The surface covered here belongs to a methyltransferase type 11 protein from Pseudodesulfovibrio, whose sequence may be only one domain of the whole. It combines the exposed edge of a β-sheet, a helix rich in charged residues, the flexible start of the chain and a greasy hollow between them. The binder is a minibinder of 65 residues. Every structure and every effect on binding described below is a structure-prediction model's reasonable guess, not a laboratory measurement, and whether any of these designs binds in reality is unknown.

Target sequence: MMDRFAECVPRDAQILDFGCGYGRTMRELAVVGYTRLTGIDFSEPLVERARRENPSFDVTAYPGGEFPYEDDCFDAAVVMGVFTCIIETQAQAQALLELKRVLRPGGILAVGDFLINRDRRNLDRYKAGKEKYGLYGVFDVEDGGTLRHHDRNHMEALFSDFETLFFEEATYETMHGNQSQGFFCLLRMP

Starting binder: MKKKLDFDGKDMYYEIVKDKNGKDALVVYAKDKKGNEKVSRFYIKSGNLDLSFALLFFKSFYYFP

Folding the sequences together gives this model.
Amino acid sequence: MMDRFAECVPRDAQILDFGCGYGRTMRELAVVGYTRLTGIDFSEPLVERARRENPSFDVTAYPGGEFPYEDDCFDAAVVMGVFTCIIETQAQAQALLELKRVLRPGGILAVGDFLINRDRRNLDRYKAGKEKYGLYGVFDVEDGGTLRHHDRNHMEALFSDFETLFFEEATYETMHGNQSQGFFCLLRMP
Amino acid sequence: MKKKLDFDGKDMYYEIVKDKNGKDALVVYAKDKKGNEKVSRFYIKSGNLDLSFALLFFKSFYYFP
Repeated sequence: MMDRFAECVPRDAQILDFGCGYGRTMRELAVVGYTRLTGIDFSEPLVERARRENPSFDVTAYPGGEFPYEDDCFDAAVVMGVFTCIIETQAQAQALLELKRVLRPGGILAVGDFLINRDRRNLDRYKAGKEKYGLYGVFDVEDGGTLRHHDRNHMEALFSDFETLFFEEATYETMHGNQSQGFFCLLRMP
Repeated sequence: MKKKLDFDGKDMYYEIVKDKNGKDALVVYAKDKKGNEKVSRFYIKSGNLDLSFALLFFKSFYYFP
């Protein structure tokens, strides 16, 4: 991601981290020389932690809806592990409309997220989630949240308005023997 | 060969190894509470491992259930 991202995004770019949490991705970007970083996350506690641990970061709690930013004000946006938290496709599409609005023409969108897995643990929870929510790939997690894993066709359809510069799939075998499949992509705003 | 992984102060190390097909894979090592070594592996479908991507993906998704 950083190598390919750096090929498309200069170090002085204004970058939005959508779903910044407590600021990990922003810290990784700062380490490699990006200095104009802005973050939003819906979790007030995580944003408070991000501010406390990184006093220089510009981070804002985002309750949903319109982003608190002007049109065309970012050169790039990074969205790591966010679509897995946005269950409904219409809500995902609305988030993309806001990302398109705040990104300048020719701006870069970097996305990393989960794909549908085929291991027993995931297949079991997808089956239970389909019974409960009516949508395959949706599942509850122990801490009370709900996540969604998508197939590649879903993600490609979601990003259809962008030019795909790079798309890579990966498999992560966890330290507990579970499987996690994901992707990373770089997209250009037309 | 093994390098220290800078990730939330955890005692973890990583290296790049070749799989059976000669493609690069990221391997991350840690110890559990009993001191047993635990291993995680990261594979790229294309076989062209971008180390920075692999590490960012690992760190970003480590806590996801």

In the starting model, the binder's third strand (R41, Y43) pairs backbone to backbone with the target's edge strand at E173 and T171, and K45 continues the pairing at E169. The binder's helix lays F53, L56, F57, F58 and F61 over the target's M1, M80, G81, F114, Y172 and G182. At the chain's end, F64 and P65 reach V141 and L147, while K59 forms a salt bridge with E28 on the target's charged helix. Each variant below is built on the template, the best design so far, and replaces it only if its modelled interaction is stronger.

The first variant combines two swaps, F to A at position 57 and P to S at position 65. F57 sits on the helix against the target's G182; P65, in the terminal loop, packs against V141 and L147, and its backbone hydrogen-bonds to R125. The modelled interaction gets weaker. The model settles on no placement for either new side chain, perhaps because both swaps give up greasy surface.

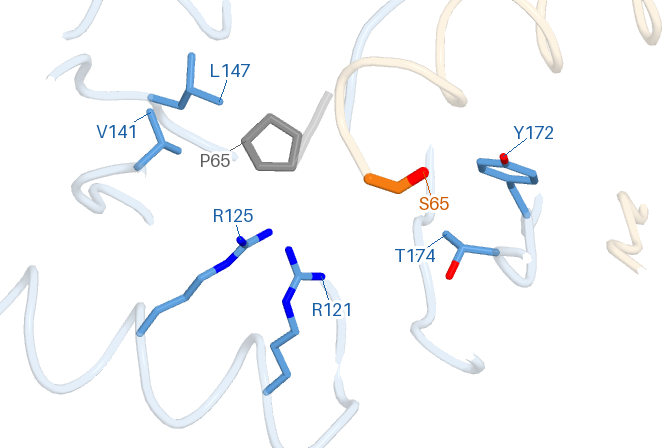
Close-up of the binder swap P65S, laid onto the earlier pose, with the old side chain in gray, the new one in orange and target residues including R125, V141 and L147 in blue. Only one of the repeated predictions is pictured each time, with dashes for its possible hydrogen bonds; the text counts only contacts that most of the models share.

Next come F to Y at position 42 and I to K at position 44, both on the third strand. F42 packs against the target's A170 and Y172, and I44 lies against E168. With both swaps in place, the modelled interaction weakens. K44 does form a salt bridge with E168, but Y42 keeps only A170, and V28, A30 and K38 all lose the target's M175. The added hydroxyl of tyrosine may suit the greasy patch at A170 less well than a plain phenyl ring.

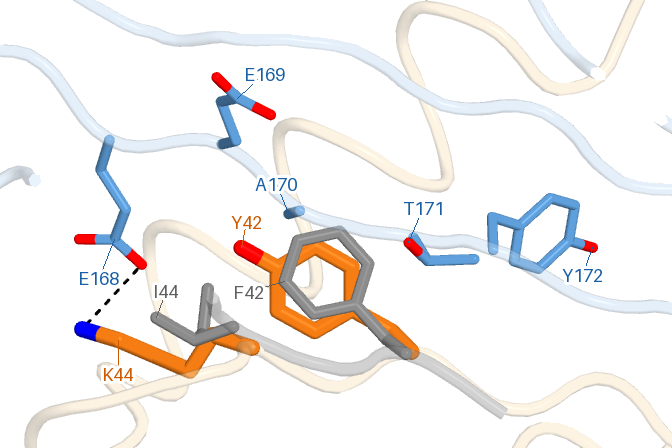
Close-up of the binder swaps F42Y and I44K beside the target's E168, A170 and Y172.

Another variant pairs F to A at position 57 with Y to M at position 62. F57 again starts against G182, while Y62, also on the helix, only grazes the target's Y172. Here too the modelled interaction gets weaker, and neither new side chain finds a settled position. Alanine is much smaller than phenylalanine, so lost bulk at 57 is a plausible contributor.

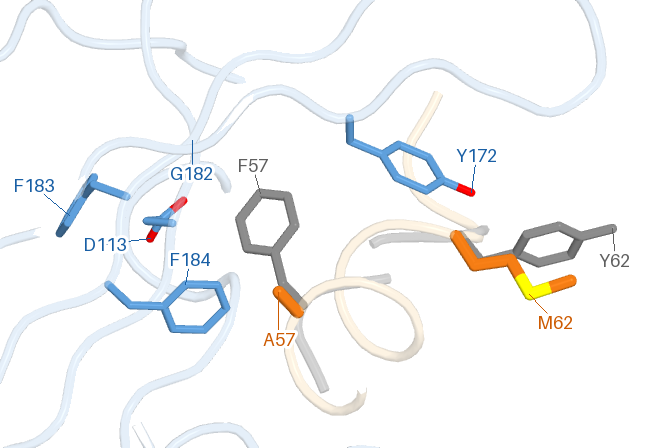
Close-up of the binder swaps F57A and Y62M near the target's Y172, G182 and F184.

Position 44 is then revisited with I to T, alongside S to A at position 60. I44 packs against the target's E168, and S60 makes only marginal contact with T25 and M80. This time the modelled interaction gets much stronger, and the variant becomes the template. T44 stays against E168 and adds a hydrogen bond to it, while A60 lies loosely near R24. Elsewhere Y43 gains a hydrogen bond to E173, and L56 now packs on T25 and E28. A small polar side chain probably suits an acidic neighbor better than isoleucine does, though the two swaps cannot be separated.

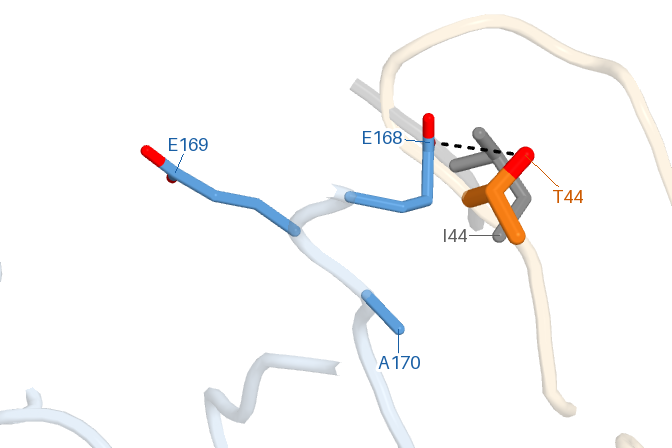
Close-up of the binder swap I44T beside the target's E168, E169 and A170.

On this new template, D goes to K at position 50 and F to L at position 58. D50, in the loop before the helix, hydrogen-bonds to the backbone of the target's D3 despite the like charge of that residue's side chain. F58 packs on Y172 and M175. The modelled interaction becomes far weaker. K50 gains a salt bridge with D3, but L58 holds only Y172, and M12, V28 and A30 let go of M175. Leucine's smaller, non-aromatic side chain likely covers this patch less well.

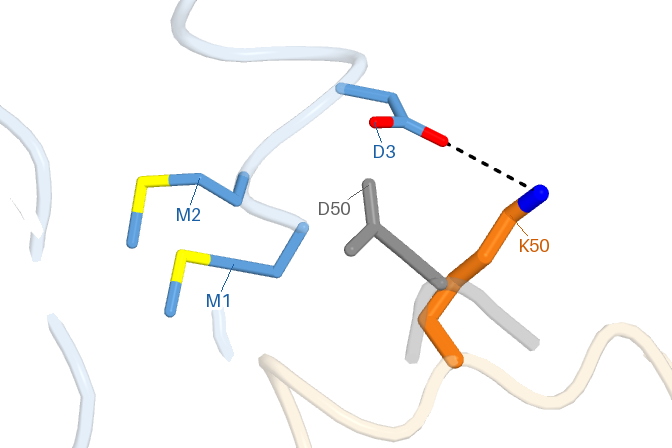
Close-up of the binder swap D50K near the target's M1, M2 and D3.

The following variant changes Y to M at position 29 and F to R at position 57. Y29, on the second strand, barely reaches the target's M175; F57 now packs on F184. The result is again a far weaker modelled interaction, with no dependable placement for either new side chain. A charged arginine is probably a poor substitute for phenylalanine in such greasy surroundings.

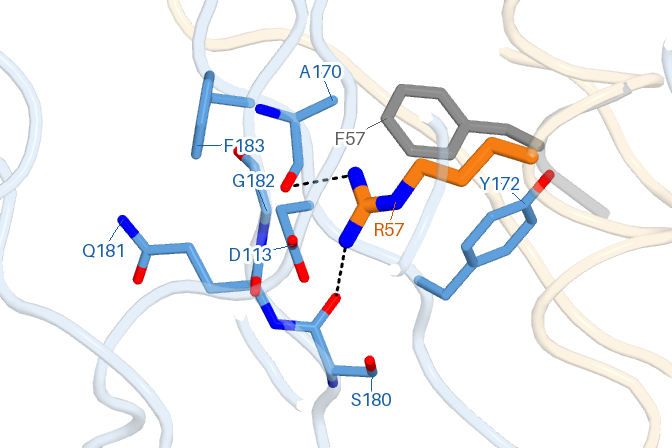
Close-up of the binder swap F57R near the target's Y172, G182 and F183.

Two aromatic residues change together in the next variant: Y to R at position 43 and F to E at position 61. Y43 pairs through its backbone with T171, packs on T171 and E173 and hydrogen-bonds to E173. F61 packs on D113 and F114. The modelled interaction holds about level, so the template stays. R43 keeps the backbone pairing and forms a salt bridge with E173. The whole pose shifts, and E61 now hydrogen-bonds to Y172 and to the backbone of M175 and H176. Leaving D113 may help the glutamate, since the two carry like charge.

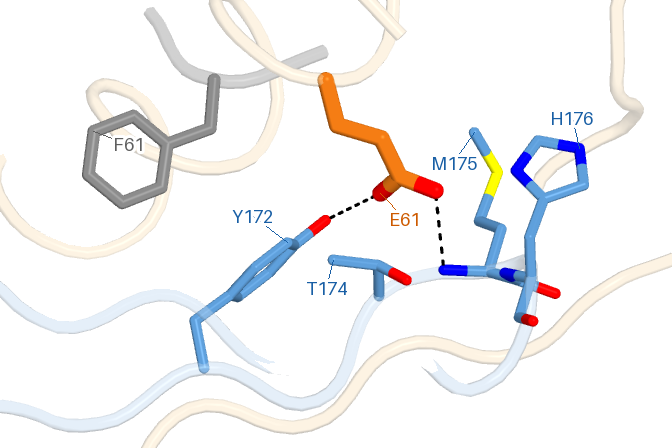
Close-up of the binder swap F61E, with the old binder laid onto the new pose, near the target's Y172, T174, M175 and H176.

Then M becomes Q at position 12 and F becomes Y at position 61. M12, in a loop, packs on the target's M175; F61 is back against D113 and F114. The modelled interaction gets far weaker. Q12 has no lasting contact, and Y61 touches F114 and Y172 instead. V28 and A30 also lose M175, and S40 loses its hydrogen bond to the backbone of E173. Glutamine's polarity is likely a poor match for a methionine partner.

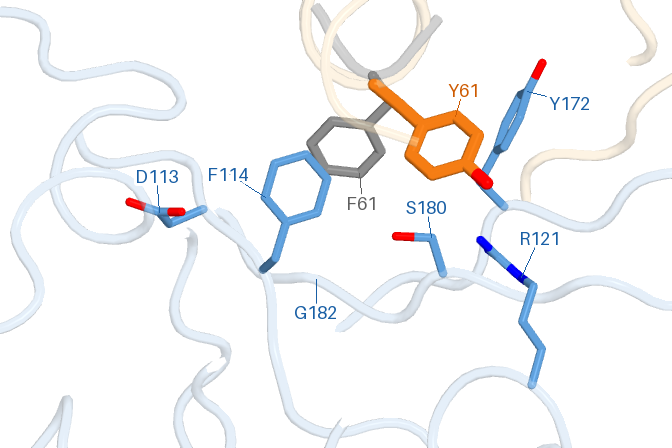
Close-up of the binder swap F61Y near the target's D113, F114 and Y172.

A further variant takes F to Y at position 57 and Y to L at position 62. F57 packs on F184, and Y62 sits loosely by Y172. Far weaker is the verdict on the modelled interaction. Y57 packs on G182 rather than F184, L62 still only grazes Y172, and T44 loses its hydrogen bond to E168. The contacts explain only part of so large a drop; the polar hydroxyl at 57 may add to it.

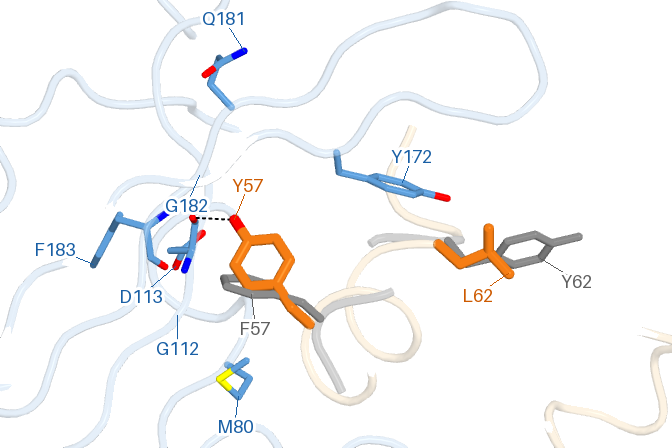
Close-up of the binder swaps F57Y and Y62L near the target's Y172, G182 and F183.

Attention moves to the third strand, with V to Y at position 39 and S to L at position 40. V39 makes slight contact with E173, T174 and M175, while S40 packs on M175 and hydrogen-bonds to the backbone of E173. The modelled interaction weakens. Y39 and L40 touch the target only lightly, and M12, V28 and A30 lose M175. Leucine's side chain cannot form the hydrogen bond that serine makes, which probably costs something here.

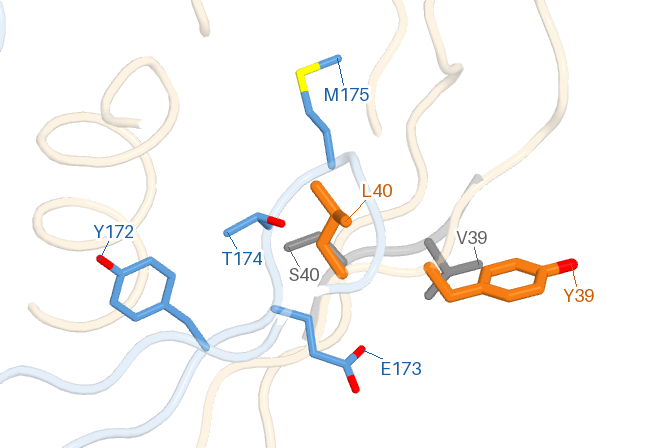
Close-up of the binder swaps V39Y and S40L beside the target's E173, T174 and M175.

Next, Y goes to K at position 43 and K to H at position 59. Y43 has the E173 and T171 contacts already described; K59, on the helix, packs on R24 and E28 and forms a salt bridge with E28. The modelled interaction gets stronger, and this variant becomes the template. K43 keeps only the backbone pairing with T171. H59 still packs on R24 and E28, hydrogen-bonds to E28, and links its backbone to R24. I16 and L49 now pack on the target's M1, although T44's hydrogen bond to E168 is lost. Histidine usually carries less positive charge than lysine, which may ease its place beside R24.

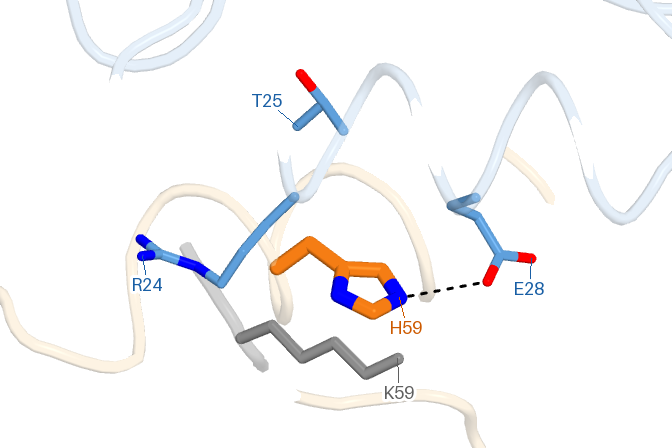
Close-up of the binder swap K59H beside the target's R24, T25 and E28.

From this template, N becomes E at position 48 and F becomes M at position 61. N48, in a loop, lies at the margin near M2 and E168; F61 now packs on M80, G81, G112, D113 and F114. The modelled interaction gets weaker. E48 remains marginal, and M61 gains Y172 but gives up M80 and G112. In this pose, a flexible methionine probably fills the hollow less fully than the aromatic ring.

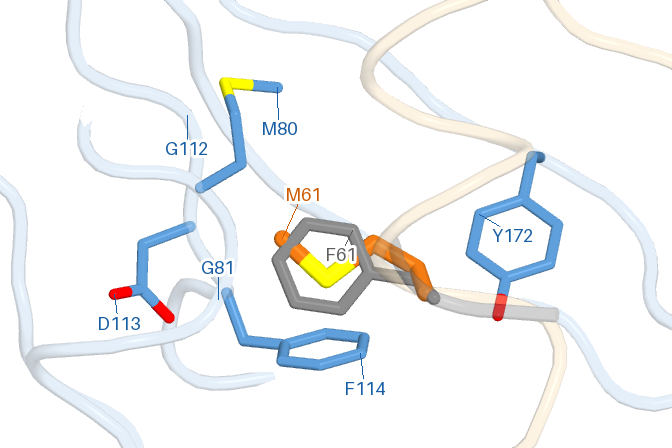
Close-up of the binder swap F61M among the target's M80, G81, D113, F114 and Y172.

F to M at position 61 returns, now with P to Q at position 65. F61 has the same broad packing as before, and P65 lies against V141 and L147. The modelled interaction gets far weaker. Q65 hydrogen-bonds to R121 and S180 but no longer packs on the two greasy residues, while M61 touches F114, Y172 and S180. D8 also trades its salt bridge with R27 for one with R49. The polar glutamine likely repays too little of the greasy contact lost.

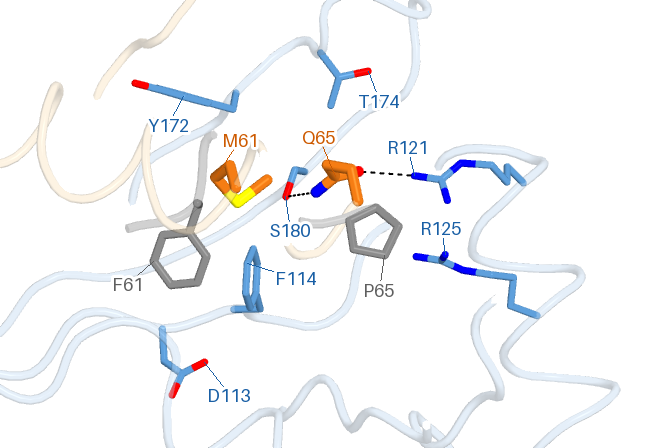
Close-up of the binder swaps F61M and P65Q near the target's F114, R121, Y172 and S180.

The next pair is V to T at position 39 and L to F at position 56. V39 has its usual light contacts, and L56, on the helix, packs on E28, L29 and M80. The modelled interaction weakens. T39 still only grazes T174 and M175, while F56 keeps M80 but exchanges E28 and L29 for R24 and G112. The larger ring may simply not fit where leucine did.

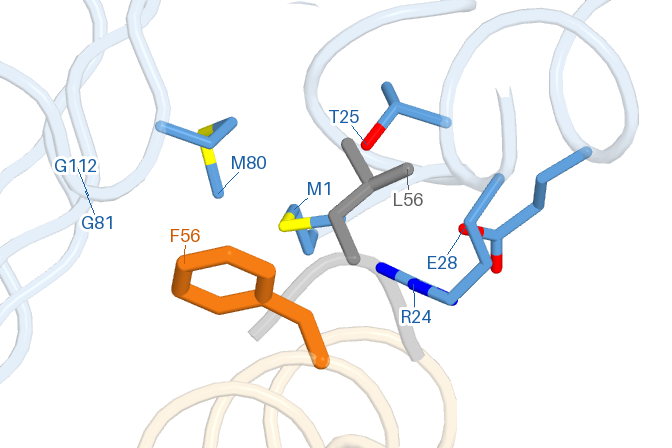
Close-up of the binder swap L56F near the target's R24, E28, M80 and G112.

L to F at position 56 is tried again, this time with N to E at position 48. The starting contacts are those of the template: L56 on E28, L29 and M80, and N48 loosely near M2 and E168. The modelled interaction gets far weaker. E48 gains a salt bridge with R4, but the pose shifts, F56 packs on M1, M80 and G112, and F7 and D8 lose R24, Y22 and R27. The bulk of phenylalanine is again a likely contributor, though the shift may owe something to either swap.

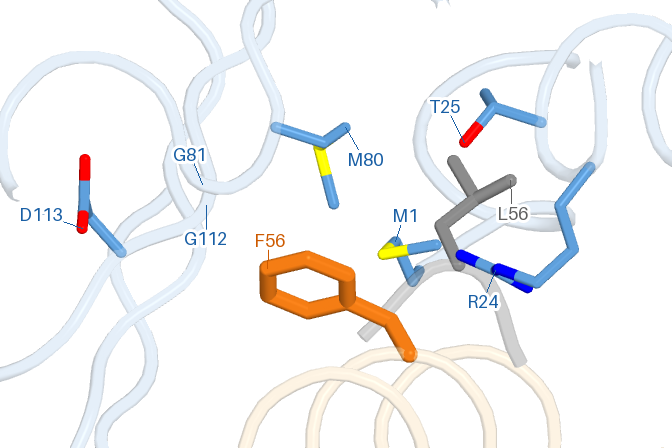
Close-up of the binder swap L56F near the target's M1, M80 and G112.

The overall best design is therefore the one carrying I44T, S60A, Y43K and K59H, and its modelled interaction is much stronger than that of the starting binder.

Final binder: MKKKLDFDGKDMYYEIVKDKNGKDALVVYAKDKKGNEKVSRFKTKSGNLDLSFALLFFHAFYYFP

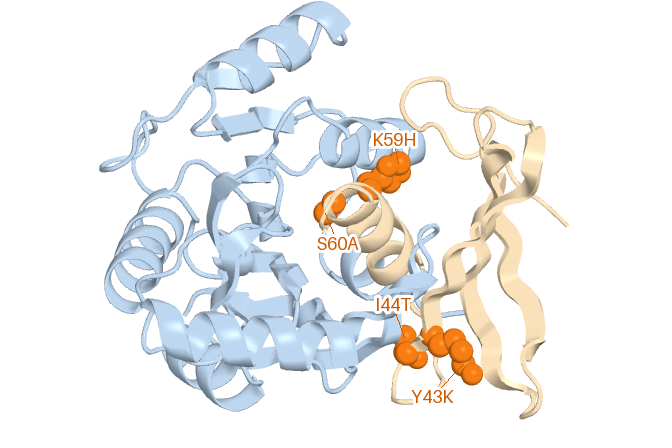
The whole final complex, with the target in pale blue, the binder in pale orange and the side chains that differ from the start as orange spheres.

What this target wants, as far as the predictions show, is a greasy helix face beside a well-paired strand. They favor phenylalanine at 57, where alanine, arginine and tyrosine all accompany weaker variants, and at 61, where tyrosine and methionine do the same and glutamate only holds level in a shifted pose. Leucine at 56 is favored over phenylalanine, and proline at 65 over serine or glutamine. Along the strand, F42 and S40 are best kept, threonine suits 44 beside E168, and 43 accepts a basic side chain while its backbone holds T171. Histidine at 59 looks promising next to R24 and E28. The things to avoid are polar or charged groups in the greasy hollow, loss of the packing around M175, and reliance on a new salt bridge to offset lost fit: those gained by K44, K50 and E48 all came in weaker variants. Because every variant changed two positions at once, each of these preferences is a lead to test singly, not a settled rule.